Mutating a nanobody against a Chloroflexota substrate-binding protein

The target was a peptide ABC transporter substrate-binding protein from Chloroflexota, or possibly one domain of it. The binder was a 118-residue nanobody.

Target sequence: MNLPESDWKHLSRLRPLALDRLCRRILQEAEAIIASAADRGSHRAYLDLYQHLREQDRVVADCFDNWRRSQGFFLLSLWHRYGLITDEELAGFTPEIQERVAASLPGQG

Starting nanobody: QVQLQESGGGLVQPGGSLRLSCIASGRTFGIIIMGWFRQVPGKERTFVSGINWHSGSTYYVNSVKGRFTISRDRAKNTVYLQMNSLKPEDTAVYYCAAEANLSDFDYWGQGTQVTVSS

Predicted starting complex, target first:
């Protein structure tokens, strides 16, 4: 699904911000897992940290690796679902794209 | 991996208010969206409201806009549904739900009954 050129440029401008937001969230969650080791034991905390980073690396890849305009709407939909862009930033896209993102939310059928 | 527990249901007169709460426990770091669905006997569950866990963006079915407000407290792993101006057609079992994967809502609570009647 190709984004209009203006929307693709807006998405591209947001990319470093969205990536930084996701990585900061992952690091904060990892920090909480590490801190839990005193309560849960070192081996359990290590296994949970490993699994967390594996799962989150897949999210990073899904959101940022297949960087093509033909994937732009799909990428934007993922960013919106993962909370990587603000409502104000979403409002910077064309109205058609904003409506299509709203229609793609889970539970909206 | 995620357990959801609702509370706050009950019997209320038309025009009244209720506040539903849902606490999430277990492996909650993966939660993306939390929300509320409702079900009338003999019908499928239908979406009521949702909130993006990280951004705070809110979503409502048209029939509840302006009457219901969803909110979350991330420190308590809790989502709330403030239901004002309740109508008899709001009568249903309300289910808390969470999406923790890229698929649709994967985790569900047991439900809490809301009854709006004279």
């Amino acid at each position: 699904m190709n984004l209009p050129e203006s929307d693709w440029k807006h998405l591209s401008r947001l990319r470093p911000l969205a990536l930084d937001r996701l990585c900061r969230r992952i690091l904060q969650e990892a920090e909480a897992i590490i801190a839990s080791a005193a309560d849960r034991g070192s081996h359990r905390a290590y296994l949970d940290l490993y699994q967390h980073l594996r799962e989150q690396d897949r999210v990073v890849a899904d959101c940022f690796d297949n960087w093509r305009r033909s994937q732009g709407f799909f990428l934007l939909s993922l960013w919106h679902r993962y909370g990587l862009i603000t409502d104000e930033e979403l409002a910077g896209f064309t109205p058609e794209i904003q409506e299509r993102v709203a229609a793609s939310l889970p539970g909206q059928g | 991996q995620v357990q959801l527990q609702e509370s706050g249901g009950g019997l209320v007169q038309p025009g009244g208010s209720l506040r539903l709460s849902c606490i999430a426990s277990g492996r909650t770091f993966g939660i993306i969206i939390m929300g509320w669905f409702r079900q009338v006997p003999g019908k499928e569950r239908t979406f009521v409201s949702g909130i993006n866990w990280h951004s705070g963006s809110t979503y409502y079915v048209n029939s509840v806009k302006g009457r219901f407000t969803i909110s979350r407290d991330r420190a308590k792993n809790t989502v709330y549904l403030q239901m004002n101006s309740l109508k008899p057609e709001d009568t249903a079992v309300y289910y808390c739900a969470a999406e923790a994967n890229l698929s649709d809502f994967d985790y569900w609570g047991q439900g809490t009954q809301v009854t709006v009647s004279s």

Residues are numbered sequentially along each chain, without an antibody numbering scheme. The target's site was largely helical, with H80, R81 and Y82 at its centre and D87 nearby. It also took in a helical patch bearing R25, E29, A32 and I33, a helical stretch from D48 to Q56, and a loop around P106. The starting nanobody, which served as the first running best, met it with all three binding loops (CDR1, CDR2 and CDR3) and framework residue F47. The structures and binding effects described here, however plausible, were computed and not measured.

1. Were the binder to take on I32→V and E99→L, the predicted result would be a loss of binding. In CDR1, I32 had rested against target R81 and Y82, whereas the shorter valine reached only Y82. In CDR3, E99 had formed a salt bridge with target R81, and uncharged leucine found no lasting contact to replace it. Either loss could have contributed.

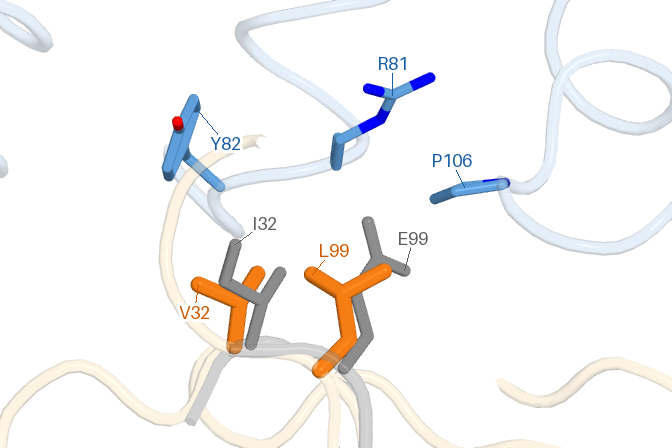
Binder I32→V and E99→L beside target R81, Y82 and P106, with old side chains gray, new ones orange and target residues blue. Only one of the repeated predictions is pictured each time, with dashes for its possible hydrogen bonds; some don't hold up in repeat predictions, and the text doesn't count them.

2. The F29→S, E99→M variant was expected to bind less strongly than the running best. The ring of F29 in CDR1 had covered target E29, A32 and I33, but small, polar serine only grazed E29. M99 leaned on target P106 and gave up the salt bridge. That new contact apparently did not repay the combined losses.

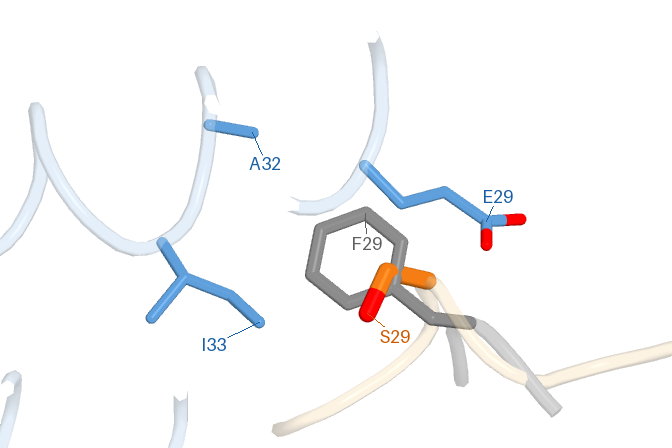
Binder F29→S beside target E29, A32 and I33.

3. Grafting R27→K and N52→E onto the running best greatly loosened its predicted grip. R27 in CDR1 had only brushed target D48 and Q51, while N52 in CDR2 had hydrogen-bonded to the backbone of target H80 and R81. The variant could not be placed reliably, so its contacts were unknown. Glutamate is longer than asparagine and lacks its side-chain hydrogen-bond donor, which may have suited that backbone poorly.

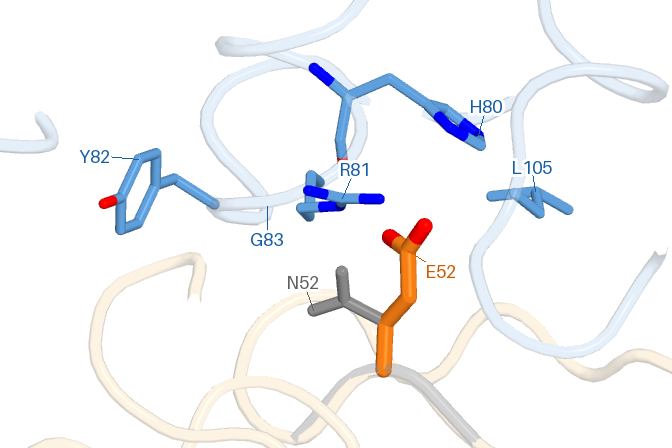
Binder N52→E, drawn on the earlier design's pose, beside target H80, R81 and Y82.

4. For this binder, N52→P with E99→T severely hindered modelled binding. No trustworthy pose emerged. Proline could not supply the hydrogen bonds of N52, nor threonine the charge of E99, so the pair presumably weakened the hold on both the backbone and the side chain of target R81.

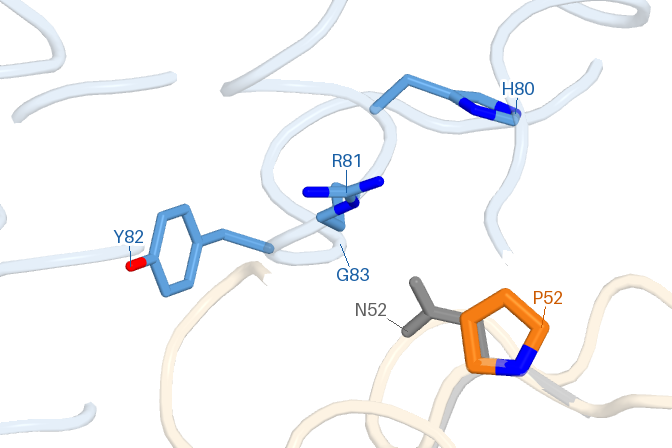
Binder N52→P, drawn on the earlier design's pose, beside target H80, R81, Y82 and G83.

5. With F29→Y and H54→E, the computed result was a large loss of binding. F29 had lain against target E29, A32 and I33, and H54 in CDR2 had touched and hydrogen-bonded to target R25. The variant's placement was uncertain. The added hydroxyl may have crowded the patch, or the new glutamate may have been repelled by target E29.

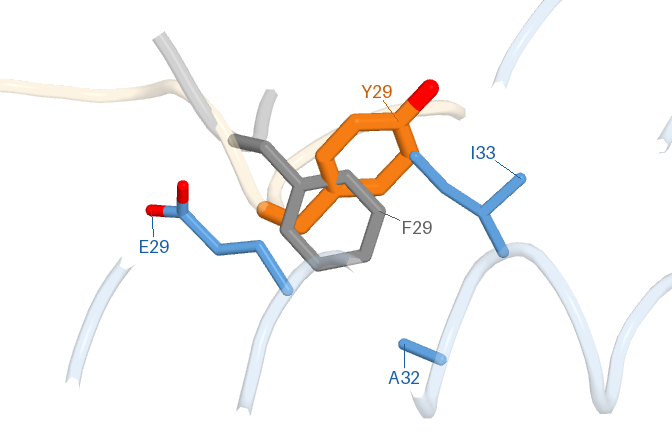
Binder F29→Y beside target E29, A32 and I33.

6. The S55→F, S57→K variant was predicted to bind far less strongly. Of these CDR2 serines, S55 had skimmed target G83 and I85, and S57 had hydrogen-bonded to target D87. Although lysine might in principle pair with that aspartate, no dependable pose was found. There may have been too little room for one or both larger side chains.

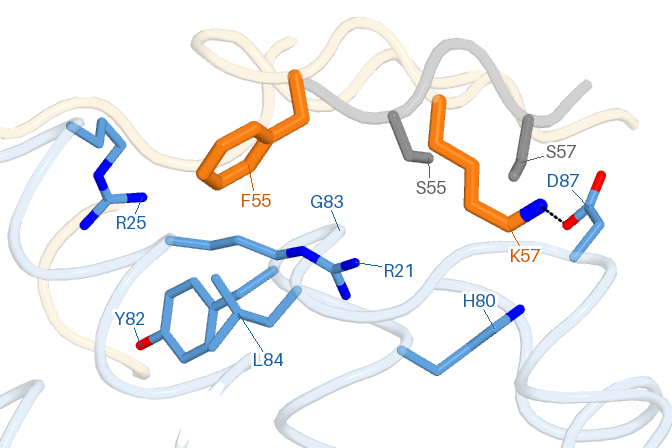
Binder S55→F and S57→K beside target R25, H80, G83 and D87.

7. Grafting L102→I and F105→L onto CDR3 left the predicted grip about the same. L102 had contacted only target Y82, whereas I102 also reached L78 and R81 and made a backbone hydrogen bond to Y82. Binder R27 gained a hydrogen bond to target Q51, but position 105 lost its contact with target P106. Gains and losses may have cancelled, and the starting design remained the running best.

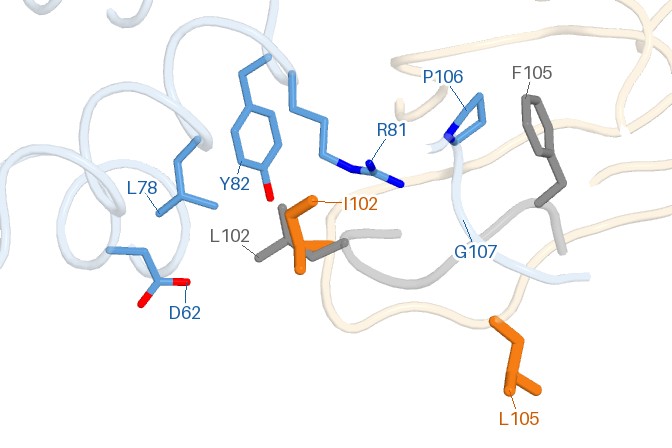
Binder L102→I and F105→L beside target L78, R81, Y82 and P106.

8. For this binder, H54→Y with L102→P helped predicted binding, and both mutations were carried forward. Y54 still lay against target R25, but its hydrogen bond went to target E29 instead. P102 contacted target R81 as well as Y82. Tyrosine's long reach and donor hydroxyl plausibly suited the glutamate, and proline may have stiffened CDR3 in a useful shape, although their contributions could not be separated.

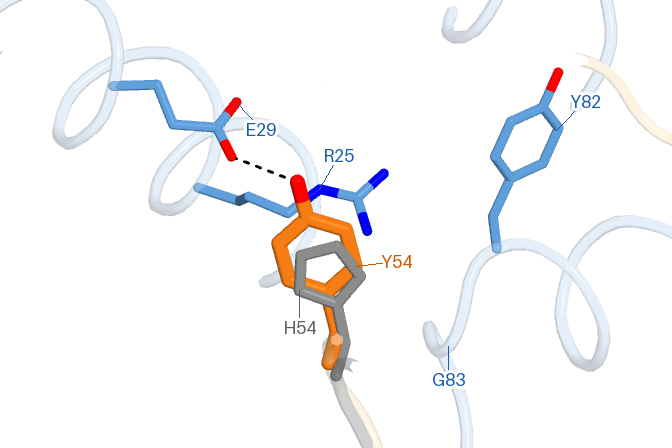
Binder H54→Y beside target R25, E29 and Y82.

9. Were the binder to take on Y59→V and F105→L, the expected result would be a large loss of binding. Y59 in CDR2 had hydrogen-bonded to target H80 and spread across H80, L105 and P106, while valine scarcely reached L105. Binder position 105 lost target P106 and G107, and P102 came away from target R81 and Y82. Removing both rings seemed to unsettle the wider interface.

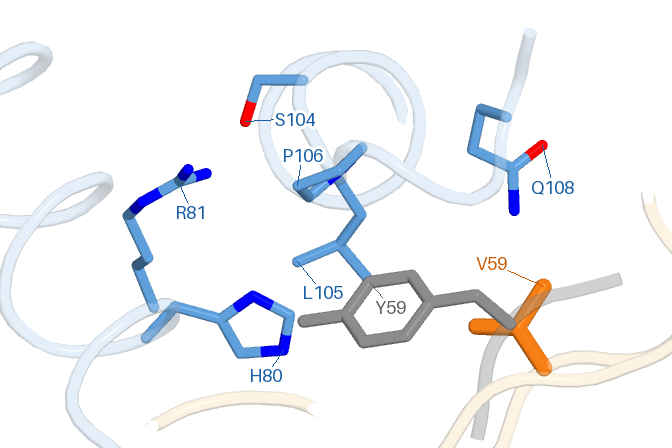
Binder Y59→V beside target H80, L105 and P106.

10. The I33→V, S57→A variant was computed to bind less strongly. Shortening I33 in CDR1 preserved its contact with target P106 but not R81, and alanine lacked the hydroxyl that had bonded to target D87. Binder S55, Y59 and P102 also lost contact with target G83, L105 and R81, respectively. Even small truncations could evidently disturb other positions.

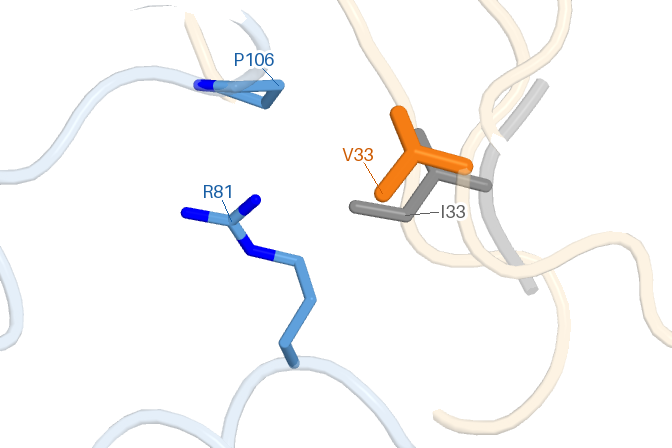
Binder I33→V beside target R81 and P106.

11. Grafting E99→A and P102→L onto the running best loosened its modelled grip. The restored leucine met target L78, R81 and Y82 and made a backbone hydrogen bond to R81, but alanine abolished the salt bridge. Binder I33 also lost target R81, while F47 and Y59 lost target P106. Richer contacts at one position apparently could not offset the losses elsewhere.

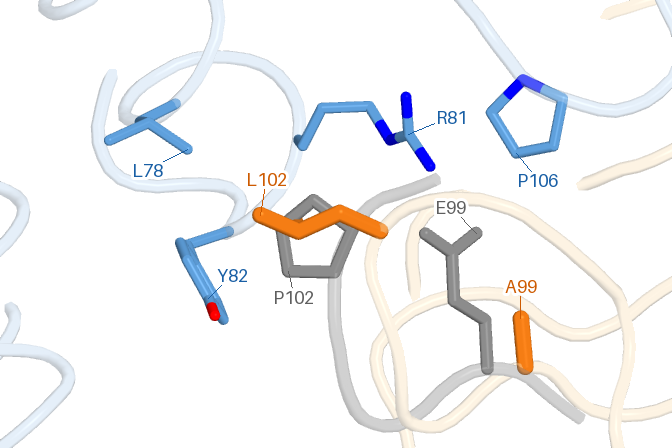
Binder P102→L and E99→A beside target L78, R81, Y82 and P106.

12. For this binder, A100→R with D104→G helped computed binding, and the variant became the running best. Neither CDR3 position had made a lasting contact before. The long, positively charged R100 now formed a salt bridge with target E55, a likely source of the gain. G104 still made no stable contact, although removing a negative charge or freeing the loop could also have mattered.

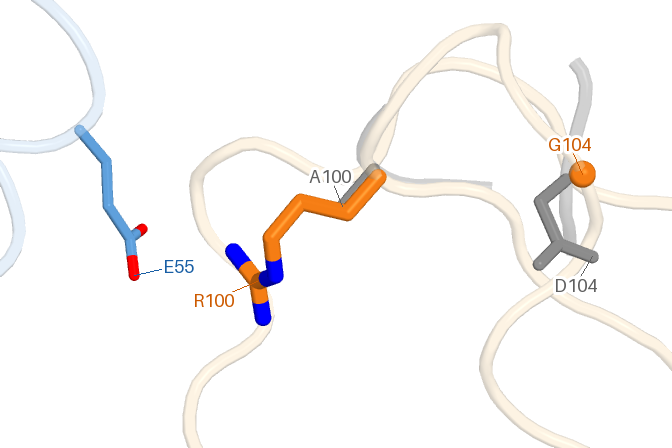
Binder A100→R and D104→G with target E55.

13. With Y59→V and E99→D, the predicted result was a steep loss of binding. Y59 had covered target H80, L105 and P106, of which valine kept only P106. D99 preserved the salt bridge with target R81. The contacts therefore pointed toward the missing tyrosine, as in variant 9, though a cost from the shorter acid could not be excluded.

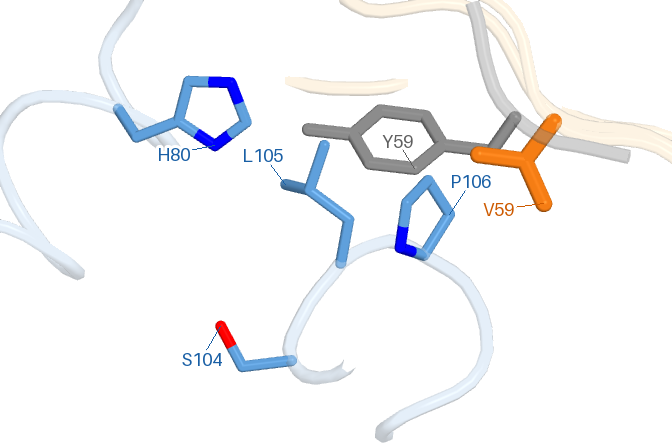
Binder Y59→V beside target H80, S104, L105 and P106.

14. The Y54→R, P102→L variant was expected to bind much less strongly. Y54 had rested on target R25 and E29 and hydrogen-bonded to the latter, while P102 had nestled against target L78, R81 and Y82. No reliable pose showed what replaced these contacts. Repulsion between the new arginine and target R25 was one possible cause, and the loss of proline's rigidity was another.

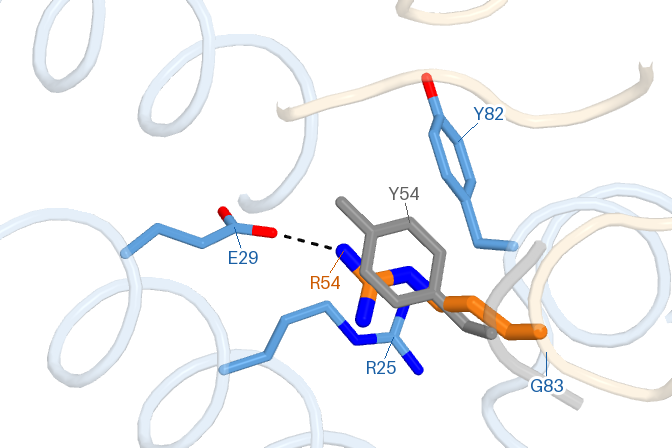
Binder Y54→R beside target R25, E29 and Y82.

15. Grafting N101→E and F105→P onto CDR3 improved the predicted grip, and both mutations joined the running best. Position 101 only brushed target Y82, before and after. F105 had lain on target P106 and G107, whereas proline merely grazed G107. Binder Y59 regained a hydrogen bond to target H80, but contacts at the mutated positions did not explain the gain. A change in loop shape may have been responsible.

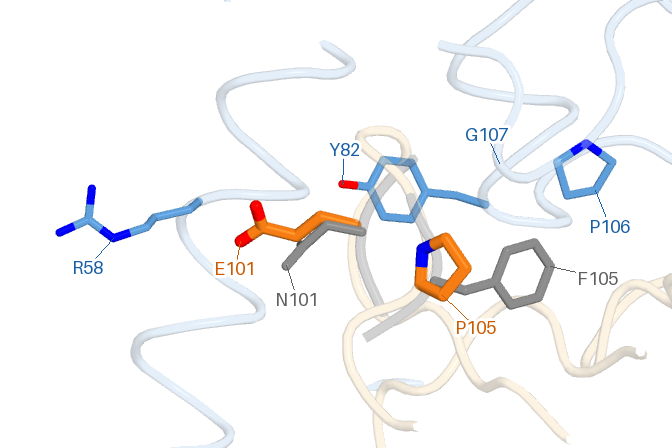
Binder F105→P and N101→E with target R58, Y82, P106 and G107.

16. For this binder, I33→Y with E101→D hindered predicted binding. Y33 kept target P106 but lost R81, and D101 stayed at the fringe of target Y82. Binder F47 traded target L105 for G107, and Y59 lost its packing against target H80 and P106. The bulky new ring may have displaced its neighbours.

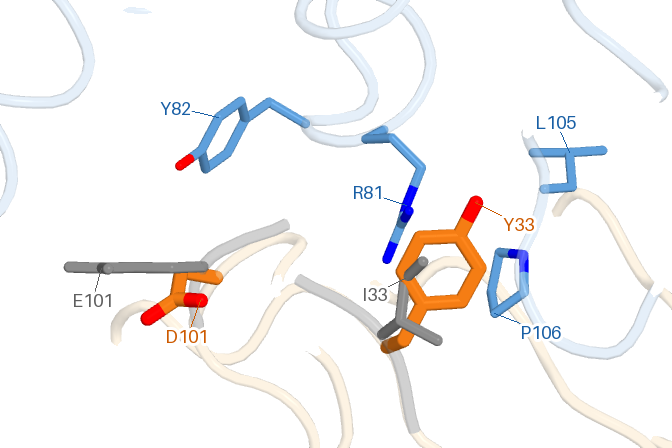
Binder I33→Y and E101→D beside target R81, Y82, L105 and P106.

17. Were the binder to take on F29→T and P102→Q, the modelled result would be a large loss of binding. T29 gained a hydrogen bond to target H52 and kept target E29 and I33, but lost A32. Q102 kept target L78 while losing R81 and Y82. Although binder R27 picked up target D48, binder I32 and F47 lost target R81 and L105, respectively, and N52 lost its bond to the target H80 backbone. Polar side chains appeared to be poor substitutes for this nonpolar pair.

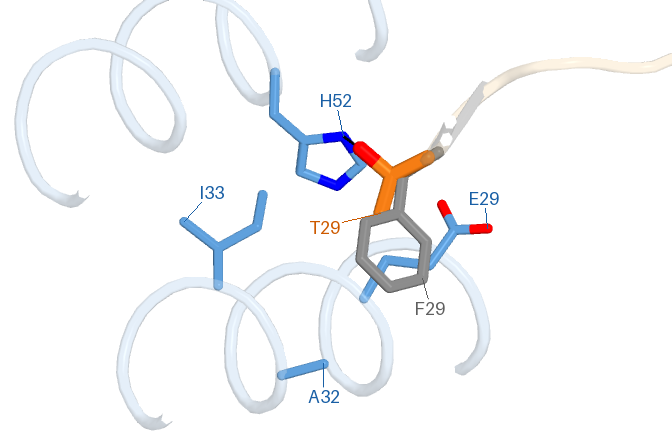
Binder F29→T beside target E29, A32, I33 and H52.

18. The E99→A, P102→L variant was predicted to bind far less strongly than the running best. It removed the acid paired with target R81 and the proline seated against target L78, R81 and Y82, and it could not be positioned with confidence. The same mutations had cost less in variant 11, suggesting that the remodelled CDR3 depended more on one or both residues.

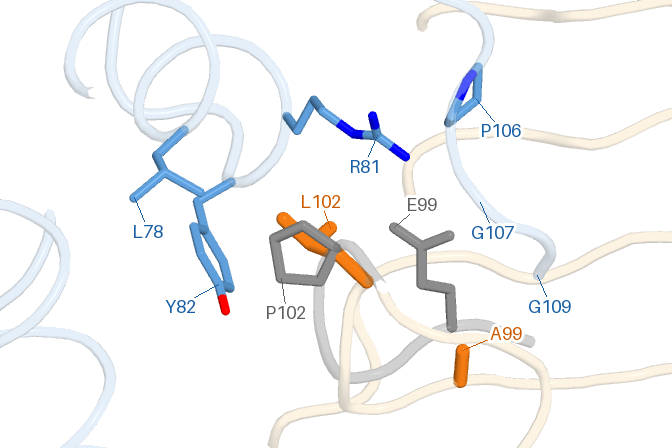
Binder P102→L and E99→A beside target L78, R81, Y82 and P106.

19. Grafting G56→S and R100→A onto the running best loosened its computed grip. Position 56 in CDR2 made no lasting contact as either residue. A100 only grazed target Y82, and the salt bridge with target E55 was gone. This supported the reading of variant 12, although replacing glycine might also have strained CDR2.

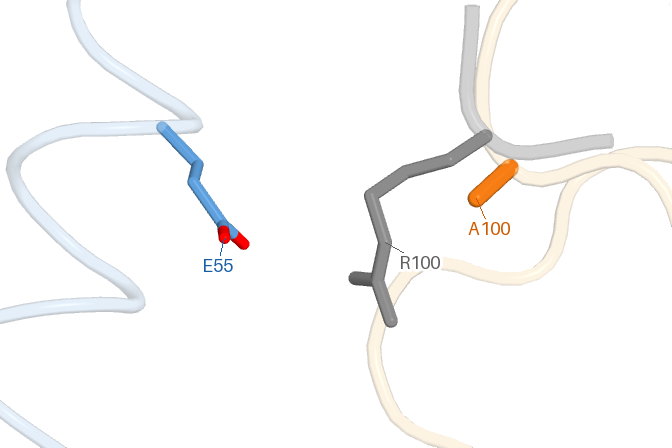
Binder R100→A with target E55.

The best design overall was variant 15, which carried H54→Y, A100→R, N101→E, L102→P, D104→G and F105→P. It was predicted to bind far better than the starting nanobody, and its interface was modelled with confidence.

Final nanobody: QVQLQESGGGLVQPGGSLRLSCIASGRTFGIIIMGWFRQVPGKERTFVSGINWYSGSTYYVNSVKGRFTISRDRAKNTVYLQMNSLKPEDTAVYYCAAEREPSGPDYWGQGTQVTVSS

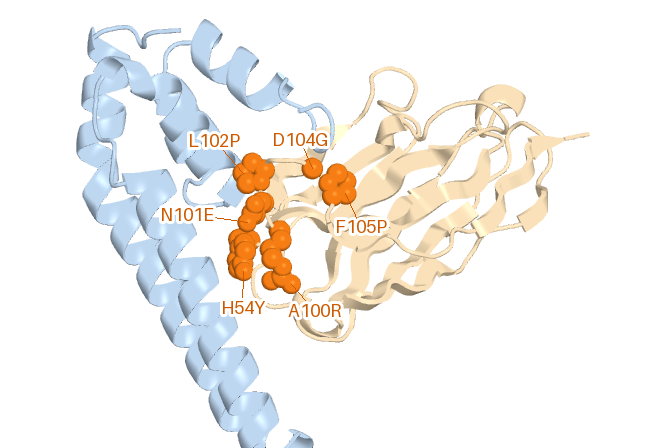
The final complex, with the target pale blue, the binder pale orange and side chains that differ from the start as orange spheres.

The predictions favored a binder that surrounded target R81 and Y82. It used an acid, E99, for the salt bridge, nonpolar I32, I33 and P102 for packing, and the amide of N52 for hydrogen bonds to the target backbone. Around this centre they favored three aromatic residues: F29 on target E29, A32 and I33, Y54 against target R25 and E29, and Y59 across target H80, L105 and P106, with binder F47 sharing that loop. A small hydroxyl at binder position 57 suited target D87, and arginine at 100 suited target E55, which binder R27 also paired with in the final design. Binder E101, G104 and P105 came with predicted gains despite little direct contact, perhaps by shaping CDR3.

The predictions disfavored variants that removed the charge at binder position 99 or 100, replaced F29 or N52, shrank Y59, resized I33, charged position 54, enlarged S55 and S57, or put glutamine at 102. Because every variant carried two mutations, each preference for a single position remained an inference.